# Swapping residues in a nanobody against a RelE/ParE family toxin

The target is a type II toxin-antitoxin system RelE/ParE family toxin.

Target sequence: MTPHEVYEVLYTESAARDRDRLDPTRRASFEKAIDILAHDPYTALSRPIGAGDQDREIRLTSQIVAEYMVSRGRLLLVVLRVFDDADILLPEG

Starting nanobody, numbered sequentially along its chain: QLQLVESGGGLVQAGGSMRLSCAASGSISGYMMGWHRQAPGKQRELVAAILDGTTFYDDSVKGRFTISRDNTKNTVYLQMNSLKVEDTAVYYCARFVPRGTTLPEYWGQGTQVTVSS

In silico complex, binder last:
């Protein structure tokens, strides 16, 4: 059996600001989802978005998307961006 | 204190190529490294980052820019191809240093890249 590995989660300063701008309820949901992701950073719910499979994107809720990098050798998950679709206004035509 | 010195910037015509270098005064081994840029009147944005063999690119530069590193020379590179006027900015090399759960960034002084049409 492969031992269970938990990745350490780190945020860039910009990602931490994005997280901290979430209202308390959605921030709590985001942080719980990130804790789960740290146990399985290659979950089928995420997808690679760069060369190889270590730069990844995941939709954590209907409104929140995170982009992160994984370092398997260091057991690190680095959150680079947090996108909150609820704050995005799209112009009509 | 680690010093980061960017070089290789200058004037280039649209469609051209340019390679930026970032010389560090000490070891960069084991650190996430990156390039930011700041255009006049705009916020600084992360353009590319590298941690071990994993790379990140902003959507505006994917397929055109390539970040790489040489740990034996303590140097980070940004190869920029198919340059556009919108790429005009001061480009900063950064080292990310963990502090608790965040990765504060420490930048060099920057190198100007100007893309003319």
């Amino acid at each position: 059996m492969t031992p269970h590995e938990v990745y350490e989660v780190l945020y860039t300063e910009s990602a931490a600001r994005d997280r901290d701008r979430l209202d308390p309820t959605r921030r709590a949901s985001f942080e719980k989802a990130i804790d789960i992701l740290a146990h399985d950073p290659y979950t089928a719910l995420s997808r690679p978005i760069g060369a190889g499979d270590q730069d990844r994107e995941i939709r954590l809720t209907s409104q929140i998307v995170a982009e992160y990098m994984v370092s398997r050798g260091r057991l690190l998950l680095v959150v680079l961006r947090v996108f909150d679709d609820a704050d995005i206004l799209l112009p009509e035509g | 204190q680690l010093q980061l010195v960017e070089s290789g910037g200058g004037l280039v015509q649209a469609g051209g190529s340019m390679r930026l270098s970032c010389a560090a005064s000490g070891s960069i081994s084991g650190y996430m490294m990156g390039w930011h840029r700041q255009a006049p009147g705009k916020q600084r944005e992360l353009v590319a980052a590298i941690l071990d063999g994993t790379t990140f690119y902003d959507d505006s530069v994917k397929g055109r820019f390539t970040i790489s590193r040489d740990n034996t020379k303590n140097t980070v590179y940004l190869q920029m191809n198919s340059l556009k006027v919108e790429d005009t900015a001061v480009y900063y090399c950064a080292r990310f240093v963990p502090r608790g759960t965040t990765l504060p960034e420490y930048w060099g002084q920057g190198t100007q890249v100007t893309v003319s049409s």

Every structure here is predicted, and every statement about binding is inferred from those structures rather than measured.

## Step 1: D52E/L103V

What happens when D52E/L103V lengthens an acid in the binder's CDR2 and shortens a hydrophobic residue in CDR3?

Predicted affinity decreases sharply, so the starting design remains the parent sequence. In the parent, D52 hydrogen-bonds to target S71 and forms a salt bridge with target R74, while L103 rests against target L10 and V78 and pairs its backbone with that of target Y11. The variant cannot be placed reliably on the target, and this step alone cannot tell which swap is responsible.

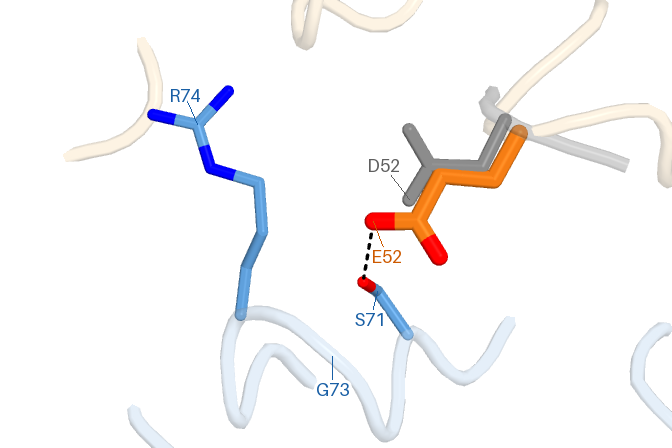
D52E, with the old side chain in gray, the new one in orange and target S71, G73 and R74 in blue. The close-ups each come from a single predicted structure, whose polar contacts are dashed; only those that persist from model to model count as bonds in the text.

## Step 2: T102I

How does the design fare when T102I removes a hydroxyl from CDR3 and adds hydrophobic bulk?

It underperforms badly in silico, and the swap is dropped. T102 only grazes target Y11 and A16, yet the isoleucine variant has no dependable binding pose. Such faint contacts do not explain so large a loss.

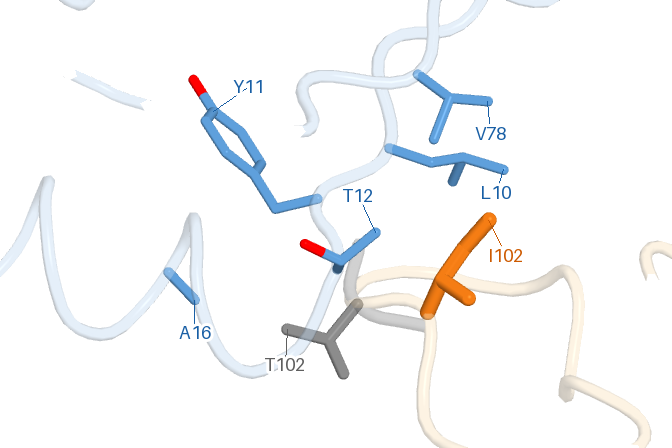
T102I beside target L10, Y11, T12, A16 and V78.

## Step 3: T54N

What follows when T54N puts an amide in place of a CDR2 threonine?

The calculation strongly disfavors it, and threonine stays. Binder T54 lies against target Q54 and M69 and hydrogen-bonds to the backbone of target V70. Asparagine may be unable to combine that close fit with the same bond, though there is no trustworthy model of the new complex to check.

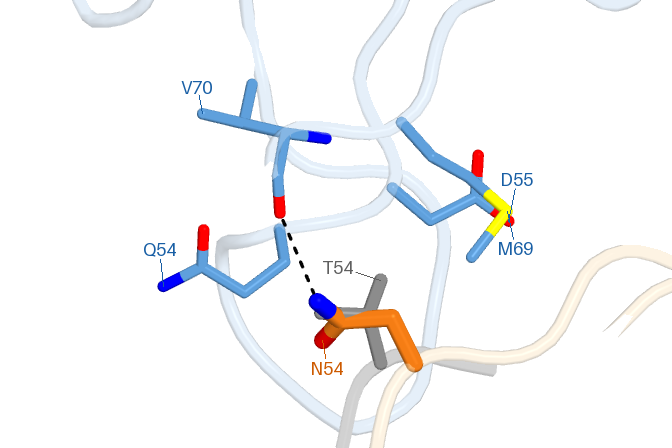
T54N near target Q54, D55, M69 and V70.

## Step 4: T101I

How does T101I, which makes another CDR3 position nonpolar, compare with the parent sequence?

It is inferior by the score and is set aside. T101 makes a backbone-to-backbone hydrogen bond with target Y11, which isoleucine could in principle keep. The variant's placement is uncertain, so it is only an inference that this site suits a polar side chain better.

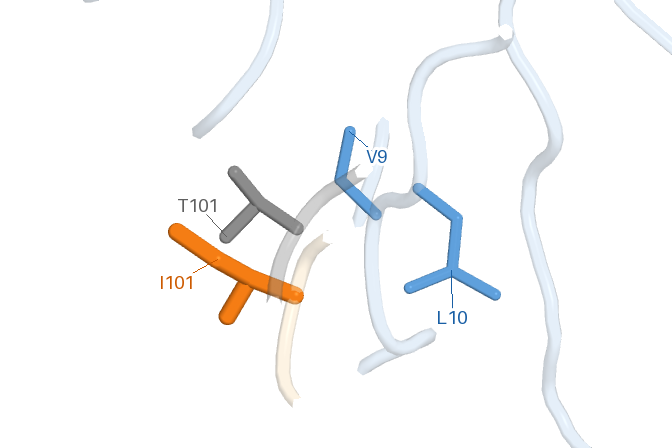
T101I next to target V9 and L10.

## Step 5: F96Y

What is the effect of F96Y, which adds a hydroxyl to an aromatic ring in CDR3?

Predicted affinity increases, and F96Y enters the parent sequence. Both rings lie against target T12, and no new hydrogen bond to the target appears. Tyrosine preserves the packing while offering a more polar tip, but the contacts leave the gain unexplained.

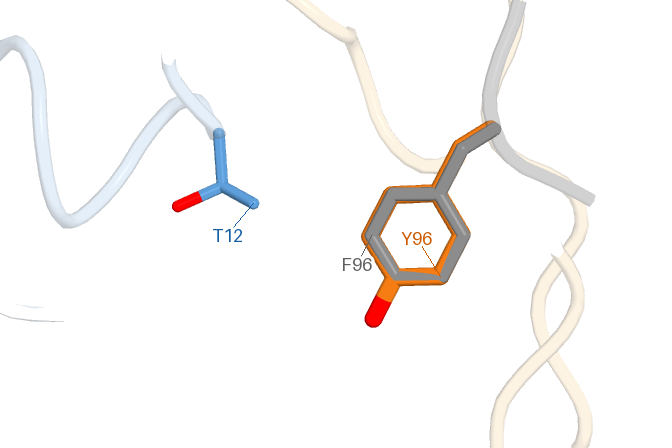
F96Y beside target T12.

## Step 6: F56I

What comes of exchanging a CDR2 ring for a branched aliphatic side chain with F56I?

The variant underperforms the new parent in silico and is not kept. F56 contacts target D55, M69, L80 and R81; isoleucine retains all but R81. Elsewhere, binder M32 loses target V78, D52 loses its hydrogen bond to target S71, and L51 shifts from target S71 to M69 and R74. The smaller side chain may let the neighboring interface settle less favorably.

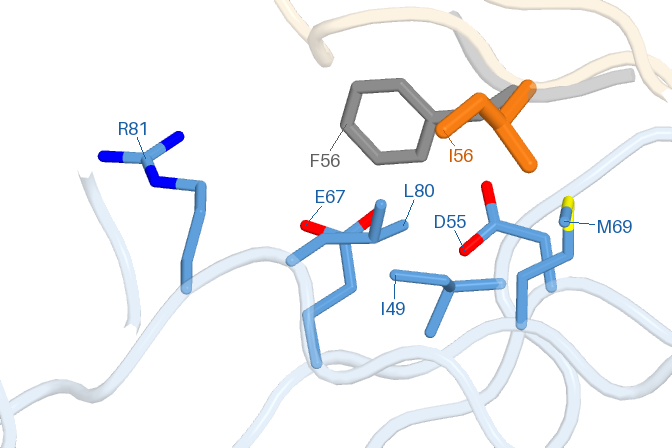
F56I among target I49, D55, E67, M69, L80 and R81.

## Step 7: T102L

How does the calculation treat T102L, a leucine in CDR3?

It disfavors the swap heavily, leaving the parent unchanged. T102 again only brushes target Y11 and A16, and the leucine variant yields no convincing complex. Together with step 2, this suggests that the loop, in its present sequence, accommodates extra hydrophobic bulk here poorly, although the contacts do not show why.

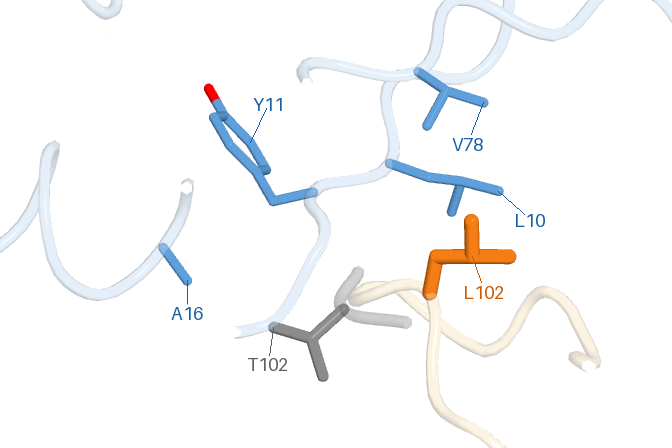
T102L near target L10, Y11, A16 and V78.

## Step 8: F56H

What happens when F56H gives CDR2 a smaller, polar ring?

Histidine is superior by the score and joins F96Y in the parent sequence. It keeps the packing against target D55, M69 and L80, gives up target R81 and adds a hydrogen bond to D55. Binder L51 also gains contact with target M69, and binder T54 with target D55. A flat ring that can hydrogen-bond plausibly suits a patch where an acid sits beside hydrophobic residues.

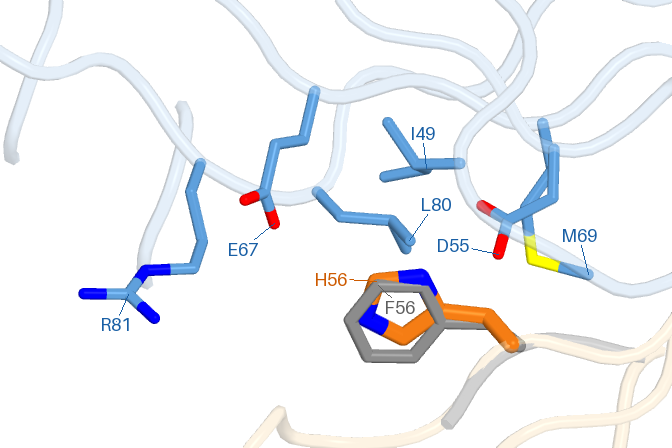
F56H among target I49, D55, E67, M69, L80 and R81.

## Step 9: T101D/P104R

What results from placing an acid and a base in CDR3 with T101D/P104R?

The pair outperforms the parent in silico, and both swaps are carried forward. D101 keeps threonine's backbone bond to target Y11, now packs against that residue too, and forms a salt bridge with target R19. R104 hardly reaches target E13, against which proline rested. Binder T102 gains contact with target E13 and L103 with target Y11 and T12, while T54 loses target D55. The salt bridge is an appealing explanation, but removing proline may also let the loop settle closer, so neither swap can take the credit alone.

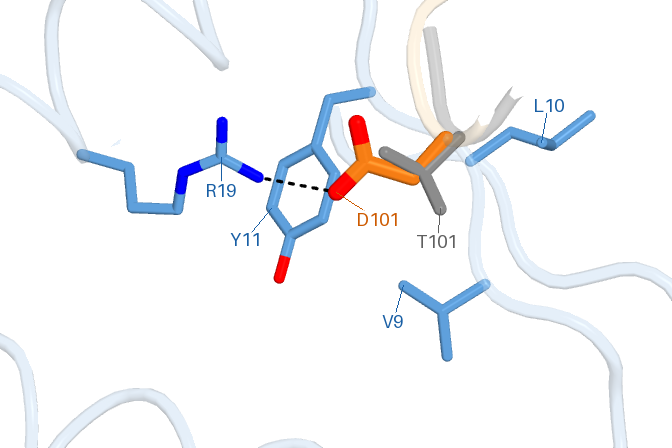
T101D with target V9, L10, Y11 and R19.

## Step 10: L51V

How does shortening a hydrophobic CDR2 side chain with L51V affect the design?

Predicted affinity is about the same, and the parent keeps leucine. L51 touches target M69 and S71, whereas valine reaches only M69. The salt bridge from binder D58 to target R81 also disappears, which suggests that neither lost contact is decisive here.

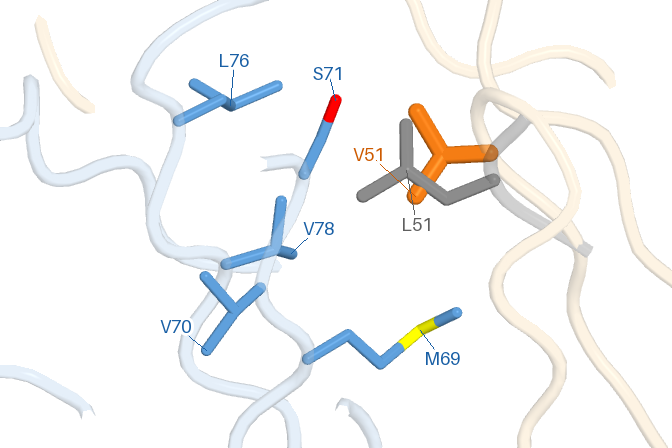
L51V near target M69, V70, S71, L76 and V78.

## Step 11: H56Y/T102M

What does H56Y/T102M do by enlarging side chains in both CDR2 and CDR3?

Predicted affinity decreases, and neither swap is adopted. Y56 keeps histidine's packing and extends it to target I49 and E67, but hydrogen-bonds to target E67 instead of D55. M102 adds target A16 to the existing E13 contact, while binder L51 loses target M69. Broader contact is evidently no guarantee of a better result. Losing the D55 bond may matter, though the swaps are not tested separately.

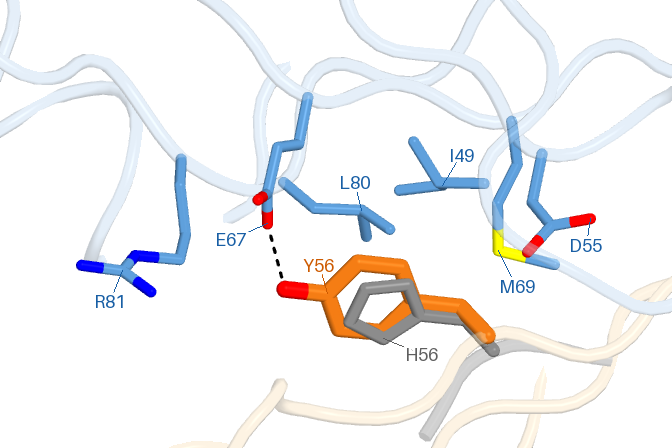
H56Y among target I49, D55, E67, M69, L80 and R81.

## Step 12: H56L/D101T

How does H56L/D101T fare, with leucine in CDR2 and the original threonine restored in CDR3?

It is far inferior by the score and is discarded. L56 still rests against target D55, M69 and L80, but its side chain cannot hydrogen-bond. T101 keeps the backbone bond to target Y11 while losing the packing there and the salt bridge to target R19. Binder M32 gains target L80, and L51 loses target M69. The missing polar interactions probably contribute, in unknown shares.

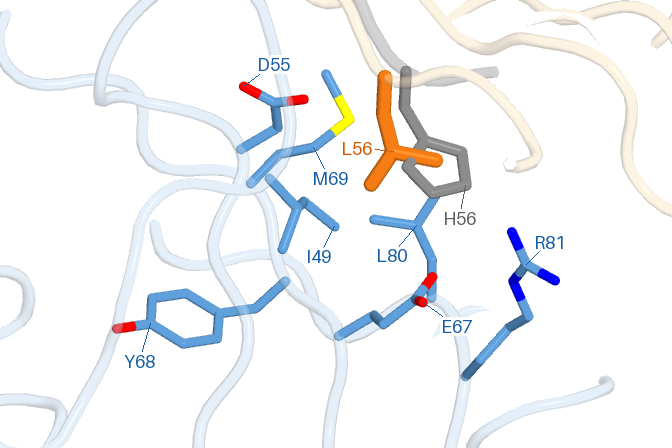
H56L surrounded by target I49, D55, E67, Y68, M69, L80 and R81.

## Step 13: H56F

What happens when H56F alone returns CDR2 to its starting sequence?

The calculation disfavors the reversal, so histidine stays. Phenylalanine contacts target I49, E67, M69, L80 and R81, but has neither histidine's packing nor its hydrogen bond with target D55. This agrees with step 8 and supports the inference that a polar match to D55 is worth more than a wider footprint.

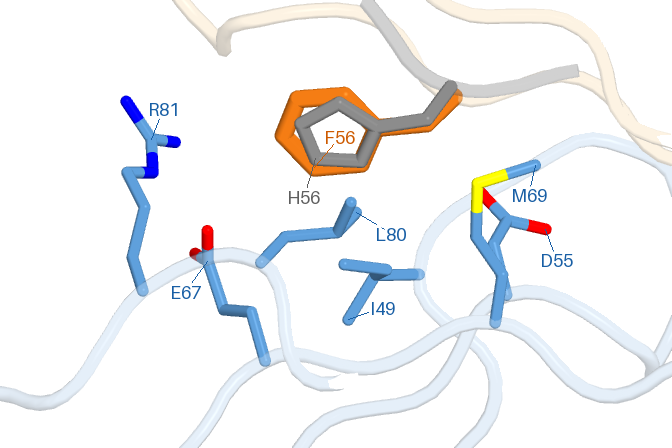
H56F among target I49, D55, E67, M69, L80 and R81.

## Step 14: E105K

What is the effect of reversing a CDR3 charge with E105K?

The variant roughly ties with the parent in silico, and E105 is retained. Glutamate hydrogen-bonds with target E13 through backbone groups, despite their like charges. Lysine keeps a backbone hydrogen bond and turns the repulsion into a salt bridge, while binder L103 gains a backbone bond to target E13 and loses target T12. Water may screen this charge pair enough that its sign matters little.

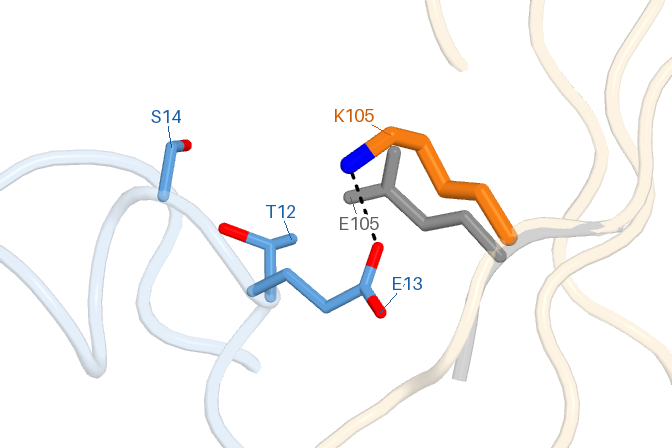
E105K beside target T12, E13 and S14.

## Step 15: T102I

How does T102I fare in the CDR3 of the current parent sequence?

The calculation has no real preference, and threonine stays. Both side chains lie against target E13, and binder T54 regains target D55. The same swap is very costly in step 2, so its effect depends on the surrounding sequence. The nearby swaps at 101 and 104 may have made room, though positions 56 and 96 have changed too.

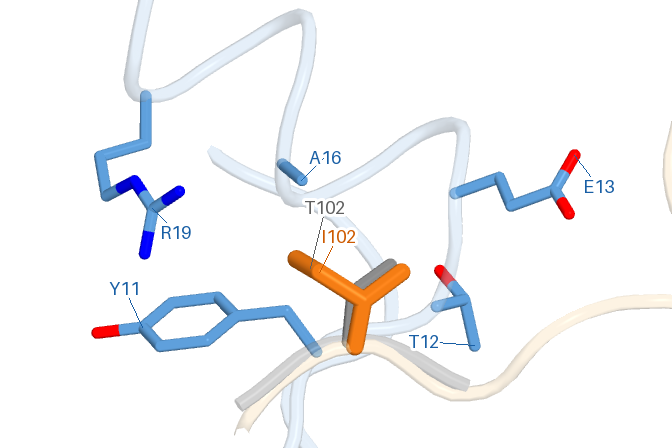
T102I near target Y11, T12, E13, A16 and R19.

## Step 16: G100D/T102S

What follows when G100D/T102S adds an acid to CDR3 and removes a nearby methyl group?

The variant underperforms in silico, and the parent stands. Position 100 only skims target L10, whether it holds glycine or aspartate. S102 loses threonine's packing against target E13 and makes just glancing contact with target L10, Y11 and A16. The cost could come from that looser fit, from losing glycine's backbone freedom, or from both.

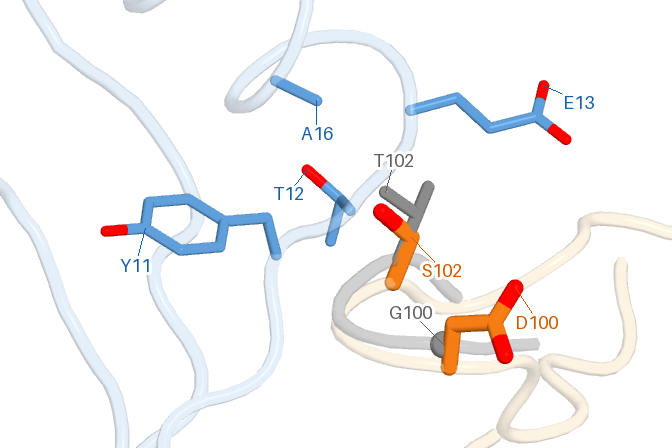
G100D/T102S with target Y11, T12, E13 and A16.

## Step 17: D52E

What does D52E do on its own in CDR2?

Predicted affinity is essentially unchanged, and aspartate is kept. Glutamate preserves the hydrogen bond to target S71 but rests against target R74 without aspartate's salt bridge. Binder L51 loses target M69, and D58 loses its salt bridge to target R81. This tolerance casts suspicion on L103V in step 1, although the different parent prevents a firm conclusion.

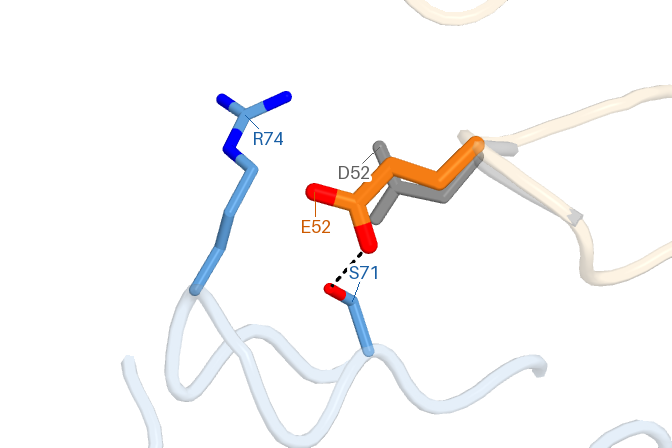
D52E beside target S71 and R74.

## The resulting design and what the target wants

The best design overall carries F56H/F96Y/T101D/P104R and far outperforms the starting nanobody in silico, with a confidently predicted interface.

Final sequence: QLQLVESGGGLVQAGGSMRLSCAASGSISGYMMGWHRQAPGKQRELVAAILDGTTHYDDSVKGRFTISRDNTKNTVYLQMNSLKVEDTAVYYCARYVPRGDTLREYWGQGTQVTVSS

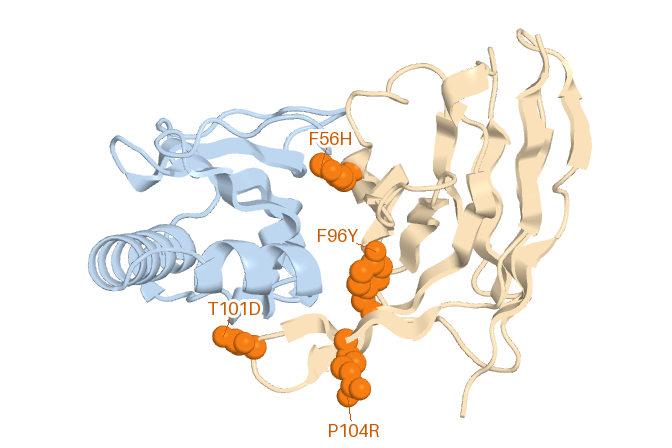
The whole final complex, with the target in pale blue, the binder in pale orange and the side chains that differ from the start as orange spheres.

In CDR2, the predictions favor histidine at position 56, a compact polar ring that hydrogen-bonds to target D55 while lying against target M69 and L80. They also favor threonine over asparagine at 54, against target Q54 and M69. Position 51 accepts leucine or valine, and in the final background position 52 accepts either acid beside target S71 and R74.

In CDR3, the favored design pairs the backbones of 101 and 103 with target Y11. It places aspartate at 101 near target R19 and leucine at 103 against target L10 and V78. D101 is favored together with R104, so the two are best kept as a pair. Tyrosine is preferred to phenylalanine at 96, for reasons the contacts do not reveal.

The predictions argue against purely hydrophobic side chains at 56, isoleucine at 101, and the combinations D52E/L103V, H56Y/T102M and G100D/T102S. Threonine is the safest choice at 102, where tolerance of bulk depends on the rest of the sequence. Charge pairing alone is an unreliable guide, since a new salt bridge from position 105 to target E13 brings no predicted gain.